# Side-chain swaps in a nanobody against phosphoribosyl-ATP pyrophosphatase

The target is a bacterial phosphoribosyl-ATP pyrophosphatase, an enzyme of histidine biosynthesis. The site is largely helical, with one loop, and mixes charged and hydrophobic side chains.

Target sequence: MNQDDIITLLYETLQERKNADPKKSYVAGLYKRGTKQIAKKMGEEAVELVIDAMRLDAQPDKKKRRESFTEEAADLMFHLLVLLAHHDVPPEDVFDVLRQRLGVGGLVEKASRSQENPE

Starting nanobody: QVQLQESGGGLVQPGGSLRLSCAASGRIDDDSAMSWFRQAPGKEREFVAVAAWSGIIKFYADSVQGRFTVSRDDAKNTVYLQMNSLKPEDTAVYYCAIRMPGSRRERRYYWGQGTQVTVSS

The nanobody meets this site through its three binding loops, CDR1, CDR2 and CDR3, and its residues are numbered sequentially rather than by an antibody scheme. Every structure and binding effect described here is computed, not measured. Each candidate carries swaps in the binder and is compared with the current lead, initially the starting nanobody.

## Arg105Trp

The predicted effect of Arg105Trp on binding is a loss. The CDR3 arginine only grazes target Glu48, yet with tryptophan the binder cannot be placed reliably. Even a loosely held positive charge may be useful beside this acidic surface.

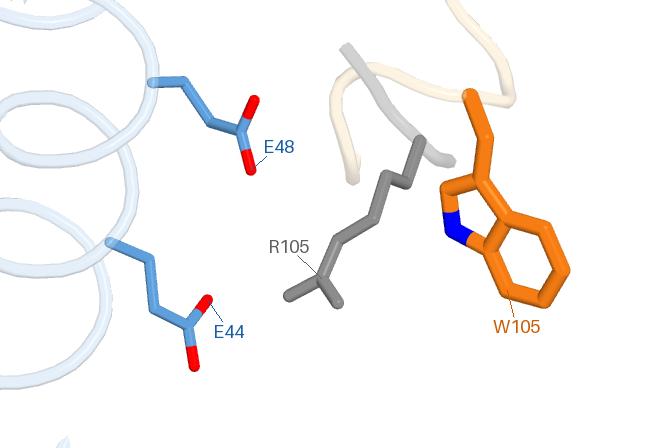
Arg105Trp near target Glu44 and Glu48, with the old side chain gray, the new one orange and target residues blue. Each close-up shows one of several predicted models, with close polar atoms joined by dashes; only those that persist from model to model count as bonds in the text.

## Asp31Leu + Arg104Lys

The Asp31Leu + Arg104Lys candidate should bind far less tightly than the current lead. In CDR1, Asp31 forms a salt bridge with target Arg17 and hydrogen bonds to Ser25 and the backbone of Tyr26 and Val27. In CDR3, Arg104 pairs with target Asp52 and Glu72. Leucine cannot make Asp31's polar bonds, and lysine offers fewer hydrogen-bonding options than arginine. No dependable complex emerges, and either swap could be responsible.

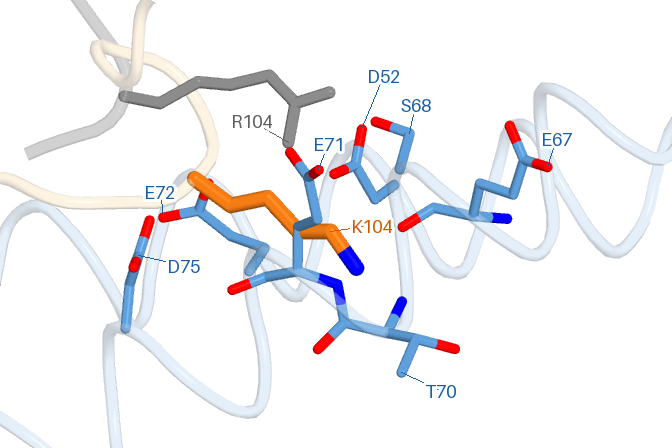
Arg104Lys near target Asp52, Ser68 and Glu72, with the variant laid onto the earlier design's pose.

## Asp29Asn + Asp30Gly

Checked in silico, Asp29Asn + Asp30Gly looks like a major downgrade. Both CDR1 aspartates lie along the target loop, Asp29 hydrogen bonding to the Tyr26 backbone and Asp30 making a backbone-to-backbone bond with Lys24. The candidate's position is uncertain. Lost charge or glycine's added flexibility may unsettle this close fit.

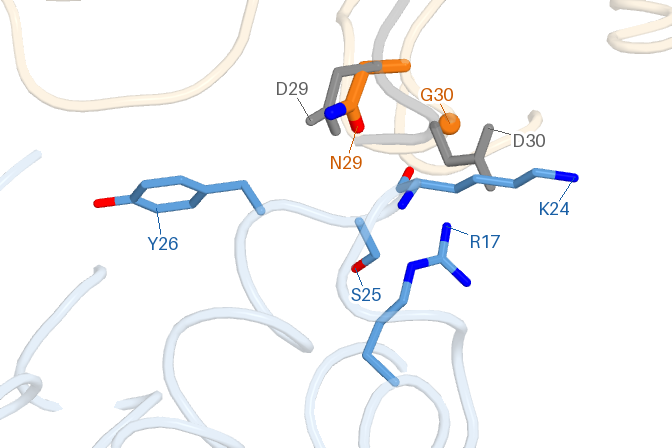
Asp29Asn + Asp30Gly beside target Lys24, Ser25 and Tyr26.

## Ser54Trp

Introducing Ser54Trp sharply lowers the predicted affinity. The small CDR2 serine hydrogen bonds to target Arg17, whereas tryptophan yields no trustworthy placement. Its large ring probably crowds a spot suited to a compact polar group.

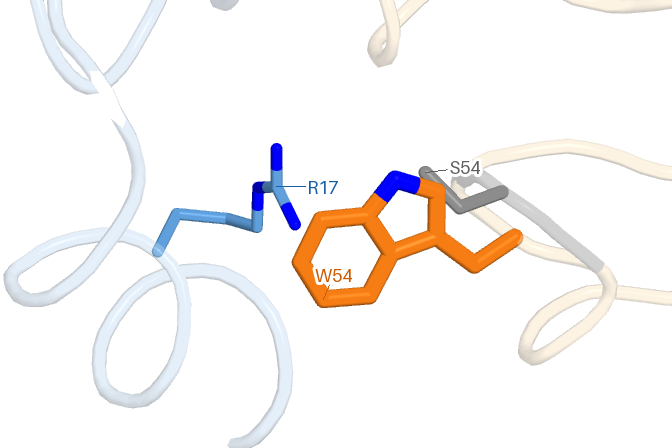
Ser54Trp beside target Arg17.

## Gly102Ala + Arg105Thr

Once Gly102Ala + Arg105Thr is introduced, the modelled interaction weakens. These CDR3 positions originally make only glancing contact with target Tyr26 and Glu48, and the candidate has no well-defined binding mode. Position 105 again loses its charge, although alanine may also restrict the loop.

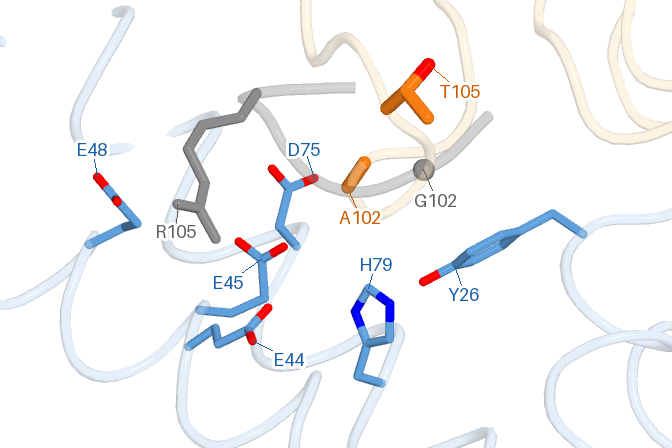
Gly102Ala + Arg105Thr near target Tyr26, Glu48 and Asp75.

## Ser54Asp + Ile56Arg

Consider Ser54Asp + Ile56Arg, which is predicted to improve binding. In CDR2, Asp54 turns serine's hydrogen bond with target Arg17 into a salt bridge, and Arg56 pairs with target Glu16, which isoleucine only brushed. Matching these adjacent, opposite charges plausibly explains the gain, though neither swap is tested alone. In CDR3, Arg108 takes over target Asp75 from Arg107, and Glu106 releases target Lys41. This candidate becomes the current lead.

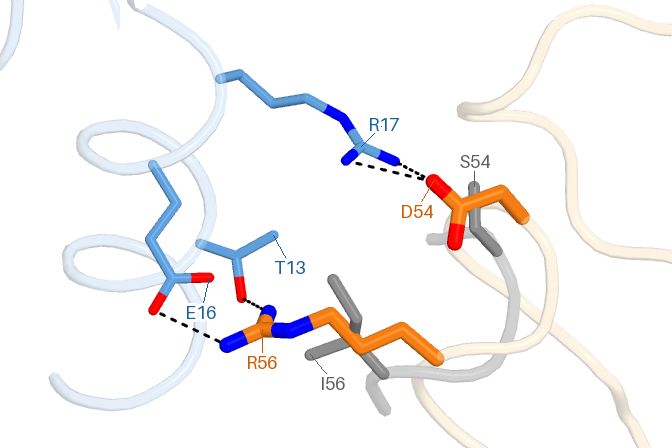
Ser54Asp + Ile56Arg facing target Glu16 and Arg17.

## Arg27Ser + Arg104Tyr

For Arg27Ser + Arg104Tyr, the computed verdict is a loss of binding. CDR1 Arg27 rests against target Lys24, a contact serine does not keep. Tyr104 lies against target Ser68, Glu71 and Glu72 and gains a backbone hydrogen bond with Asp75, but gives up arginine's salt bridge to Glu72. The new contacts apparently do not repay the losses.

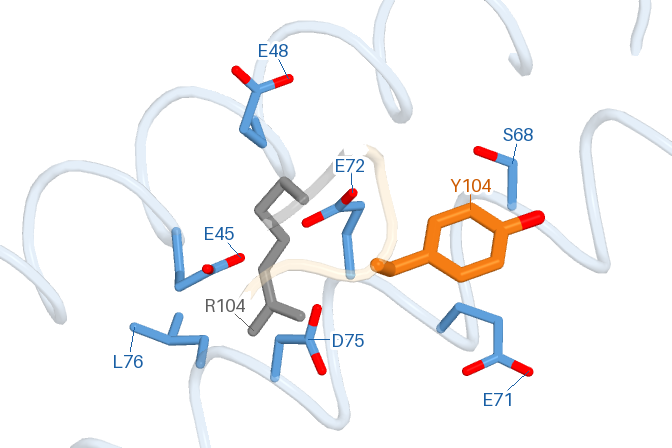
Arg104Tyr among target Ser68, Glu71, Glu72 and Asp75.

## Pro101Leu + Arg108Ser

The Pro101Leu + Arg108Ser candidate is expected to bind much more weakly than the current lead. In CDR3, leucine keeps proline's contact with target Tyr26 and also reaches Phe78, while serine abandons Arg108's salt bridge to target Asp75. Binder Arg107 picks up target Glu45 and Glu72, but Arg27 and Tyr109 lose their partners. The missing charge and the rearrangement may outweigh the added hydrophobic contact.

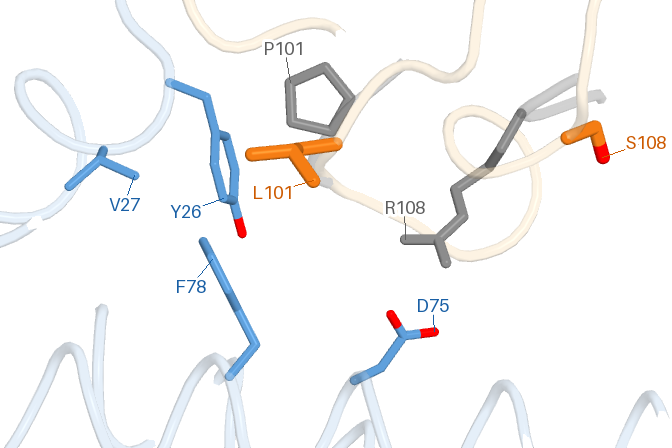
Pro101Leu + Arg108Ser near target Tyr26, Asp75 and Phe78.

## Asp31Asn + Arg104Lys

In silico, Asp31Asn + Arg104Lys appears to be a severe downgrade, with no reliable bound arrangement. Asparagine resembles aspartate in shape but cannot form its salt bridge with target Arg17, which suggests that charge matters here. However, lysine again replaces Arg104, the partner of target Glu72, so the cause remains ambiguous.

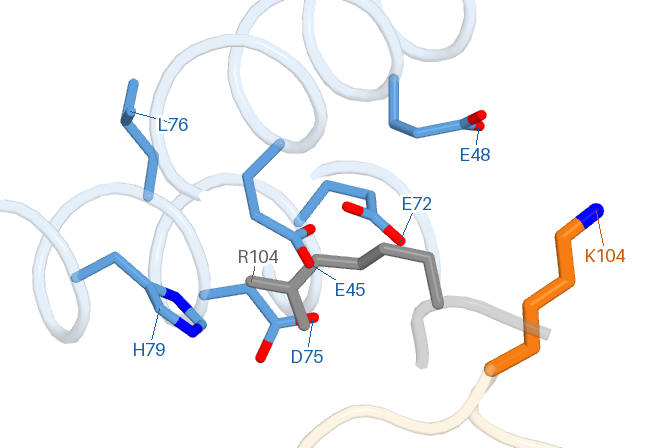
Arg104Lys near target Glu48, Glu72 and Asp75.

## Trp53Tyr

Introducing Trp53Tyr raises the binder's computed affinity. The CDR2 tryptophan touches target Leu10, Thr13, Leu14, Arg17, Val27 and Phe78, while tyrosine keeps only Leu10, Thr13 and Arg17. Elsewhere, binder Arg56 settles against target Glu16, Glu106 regains target Lys41, and Arg107 replaces Arg99 and Arg108 at target Asp75. Tyr109 loses its bond to target Glu71. The smaller ring may let the binder seat better, though the contacts alone do not explain the gain. The swap is carried forward.

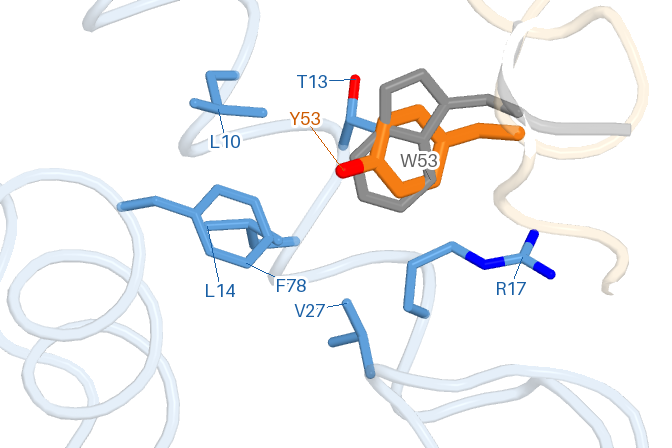
Trp53Tyr near target Leu10, Thr13, Arg17 and Phe78.

## Phe59Leu + Pro101Ser

With Phe59Leu + Pro101Ser in place, the predicted interaction weakens. CDR2 Phe59 lies against target Ile6 and Leu9, whereas leucine only skims Leu9. Ser101 still meets target Tyr26, but binder Asp29 loses its packing against the target loop and Asp54 loses its salt bridge. A small polar residue at 101 may support the interface less well than proline.

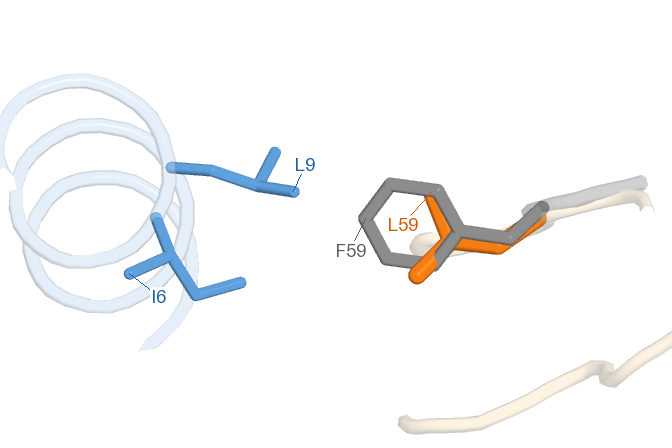
Phe59Leu beside target Ile6 and Leu9.

## Glu106Tyr + Arg107Lys

Glu106Tyr + Arg107Lys is expected to leave binding about where it is. The original CDR3 residues form salt bridges with target Lys41 and Asp75, respectively, and neither replacement holds a lasting contact. These bridges have already come and gone between leads, and they seem dispensable. The current lead is retained.

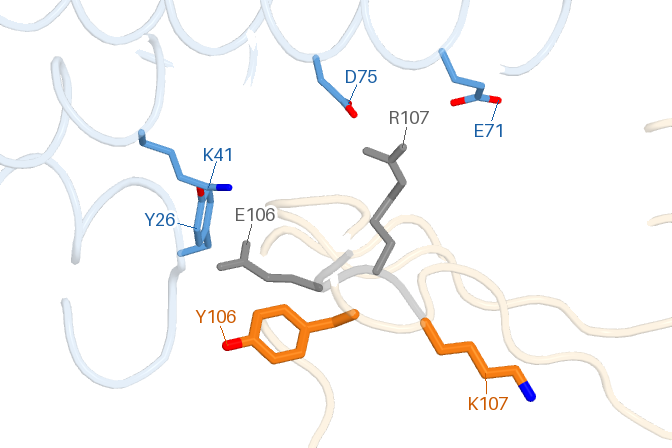
Glu106Tyr + Arg107Lys near target Lys41 and Asp75.

## Ile57Met + Arg105Lys

The prediction for Ile57Met + Arg105Lys is essentially no change in binding. In CDR2, methionine covers target Leu9 and Thr13 as isoleucine does. Lys105 does not maintain the salt bridge that arginine now makes with target Glu48, and Asp54's bridge also lapses. Lysine does preserve the positive charge, which may matter more than a fixed pairing. Neither swap is kept.

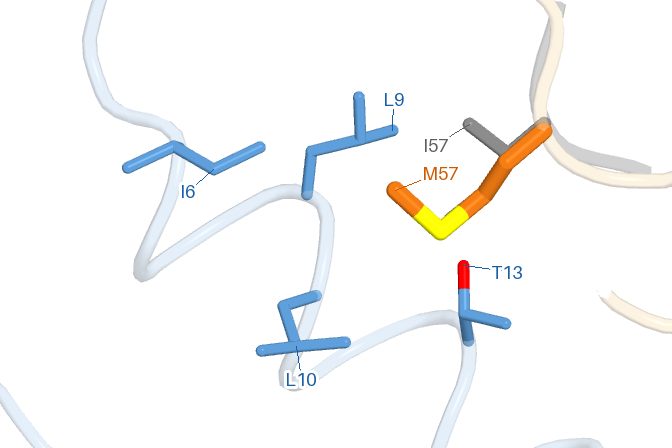
Ile57Met against target Leu9 and Thr13.

## Asp54Ser + Gly102Glu

The Asp54Ser + Gly102Glu candidate should bind about as well as the current lead, which stays in place. Serine gives up the salt bridge to target Arg17, while Glu102 makes fuller contact with target Tyr26 than glycine does. Binder Arg99 gains target Glu71 and Asp75 as Arg104 loses Asp52, Ser68 and Glu72. Either these changes offset one another, or Asp54 contributes little.

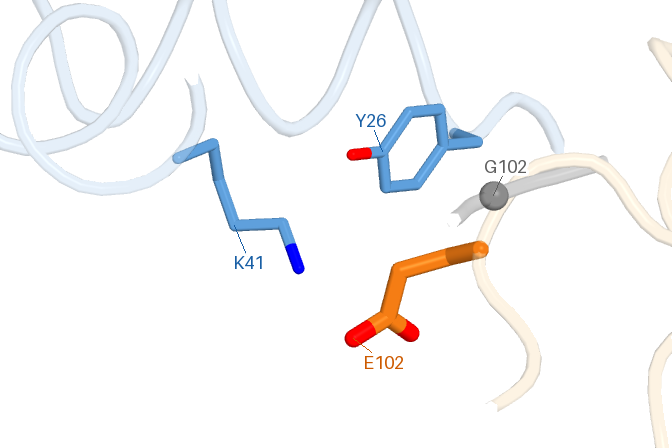
Gly102Glu near target Tyr26 and Lys41.

## Phe59Gly + Pro101Ile

Assessed computationally, Phe59Gly + Pro101Ile looks like an upgrade. Glycine surrenders the contacts with target Ile6 and Leu9, while Ile101 extends from target Tyr26 to Phe78. The binder shifts, bringing Asp31 against target Val27, Arg99 to target Asp75 and Arg108 to target Glu72. Asp54 loses its bridge, and Arg104 releases target Asp52 and Ser68.

Leucine at 101 also reached Phe78 in a candidate that fared much worse, so that contact alone is not sufficient. Isoleucine's shape, the retained Arg108 or the space freed at 59 could each contribute. Both swaps enter the current lead.

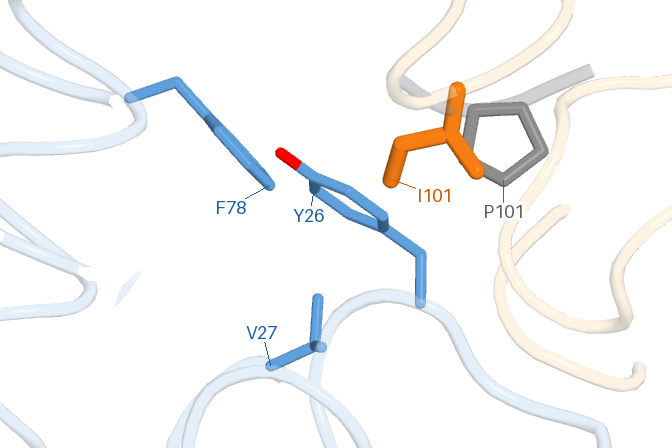
Pro101Ile near target Tyr26, Val27 and Phe78.

## Gly102Arg

Introducing Gly102Arg reduces the modelled affinity. Glycine sits lightly against target Tyr26 and Lys41, whereas arginine finds no steady partner, and binder Asp31 loses its packing against target Val27. Since glutamate was tolerated here in an earlier pairing, a positive charge near Lys41 is a likelier problem than size alone.

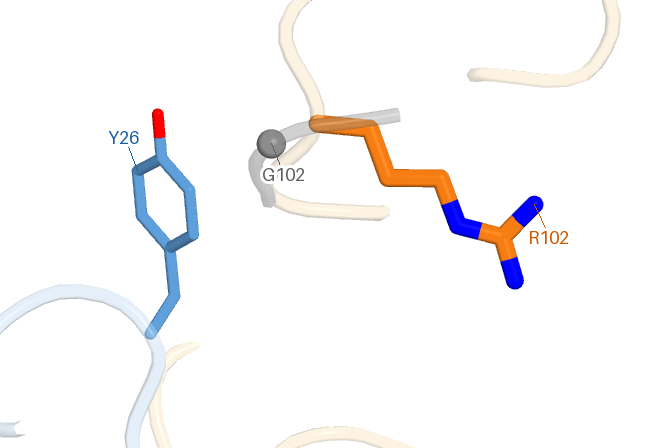
Gly102Arg beside target Tyr26.

## Asp31His + Ile101Phe

Once Asp31His + Ile101Phe is introduced, the computed interaction weakens greatly, and the binder's position becomes uncertain. Histidine removes the carboxylate that links target Arg17 with the Ser25 to Val27 stretch. Phenylalanine may also be too bulky for isoleucine's place against target Tyr26 and Phe78. The two effects cannot be separated.

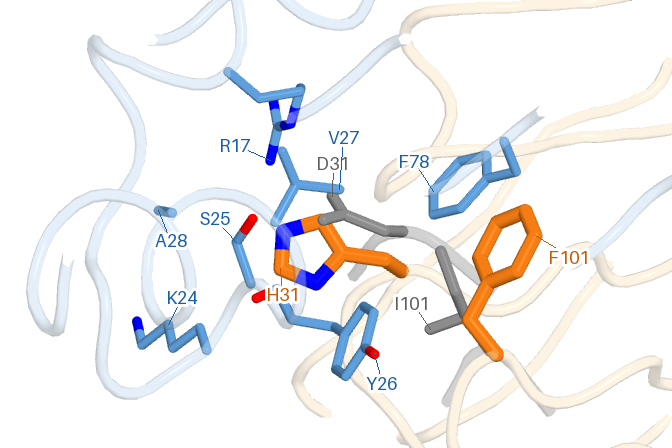
Asp31His + Ile101Phe near target Arg17, Tyr26 and Phe78, with the variant laid onto the earlier design's pose.

## Tyr53His

Consider Tyr53His, which is predicted to worsen binding substantially. Tyrosine rests against target Thr13 and Arg17. Histidine touches target Leu10, Thr13 and Phe78 and keeps a backbone hydrogen bond with Arg17. Asp54's bridge returns, but binder Arg56 and Ile57 lose their packing against target Glu16 and Thr13. The smaller, more polar ring may seat CDR2 less well than either tyrosine or tryptophan.

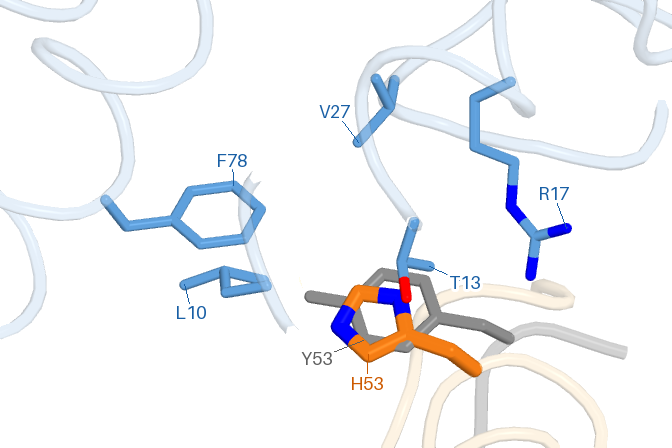
Tyr53His near target Leu10, Thr13, Arg17 and Phe78.

## Arg27Glu + Arg105Asn

The predicted result of Arg27Glu + Arg105Asn is a loss of binding. Glu27 drops the contact with target Lys24 despite its complementary charge. Asn105 forfeits the salt bridge to target Glu48, although it also removes a like charge from beside target Arg55. The outcome fits the earlier neutral replacements at 105, but either swap may contribute.

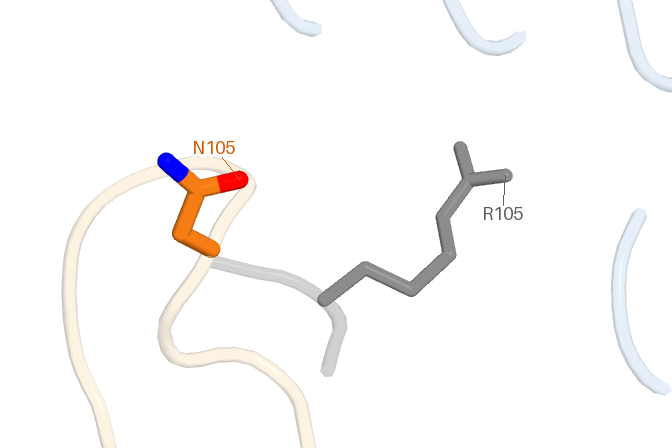
Arg105Asn, with the old binder laid onto the new pose and no target residue close enough to be drawn.

## The resulting design and the target's preferences

The best design overall carries Trp53Tyr + Ser54Asp + Ile56Arg + Phe59Gly + Pro101Ile. It is predicted to bind far better than the starting nanobody, with a confidently modelled interface.

Final nanobody: QVQLQESGGGLVQPGGSLRLSCAASGRIDDDSAMSWFRQAPGKEREFVAVAAYDGRIKGYADSVQGRFTVSRDDAKNTVYLQMNSLKPEDTAVYYCAIRMIGSRRERRYYWGQGTQVTVSS

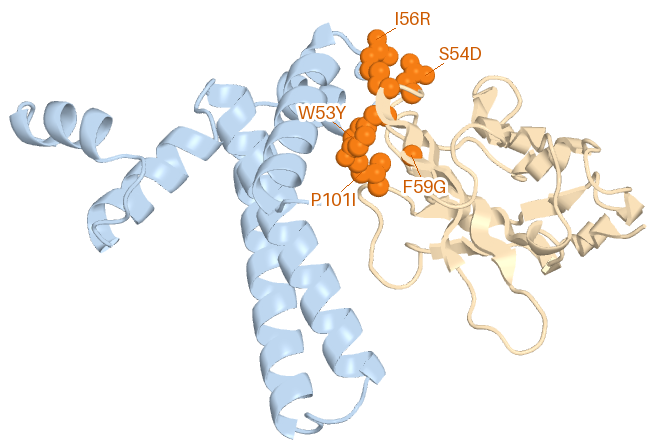
The whole final complex, with the target pale blue, the binder pale orange and the side chains that differ from the start as orange spheres.

In CDR1, the predictions favor keeping Asp29, Asp30 and Asp31 along the target loop, with Asp31 also engaging target Arg17, and Arg27 against target Lys24. Every candidate that alters these aspartates fares much worse, although each carries two swaps.

In CDR2, they favor tyrosine at 53 against target Thr13 and Arg17, arginine at 56 opposite target Glu16, and a hydrophobic side chain at 57 over target Leu9. Position 54 appears to suit a small polar or acidic residue, and the aromatic ring at 59 can be given up.

In CDR3, they favor isoleucine at 101 against target Tyr26 and Phe78, in combination with Gly59. Positive charge suits the target's acidic patch, with binder Arg99 and Arg108 serving Glu71, Glu72 and Asp75, and Arg105 facing Glu48. Binder Tyr109 adds a hydrogen bond to target Glu71. Arg104 has no steady final contact, but every candidate replacing it fares worse, so it is safer kept, whereas positions 106 and 107 seem tolerant.

The clearest things to avoid, each predicted from a single swap, are histidine at 53, tryptophan at 54 or 105, and arginine at 102.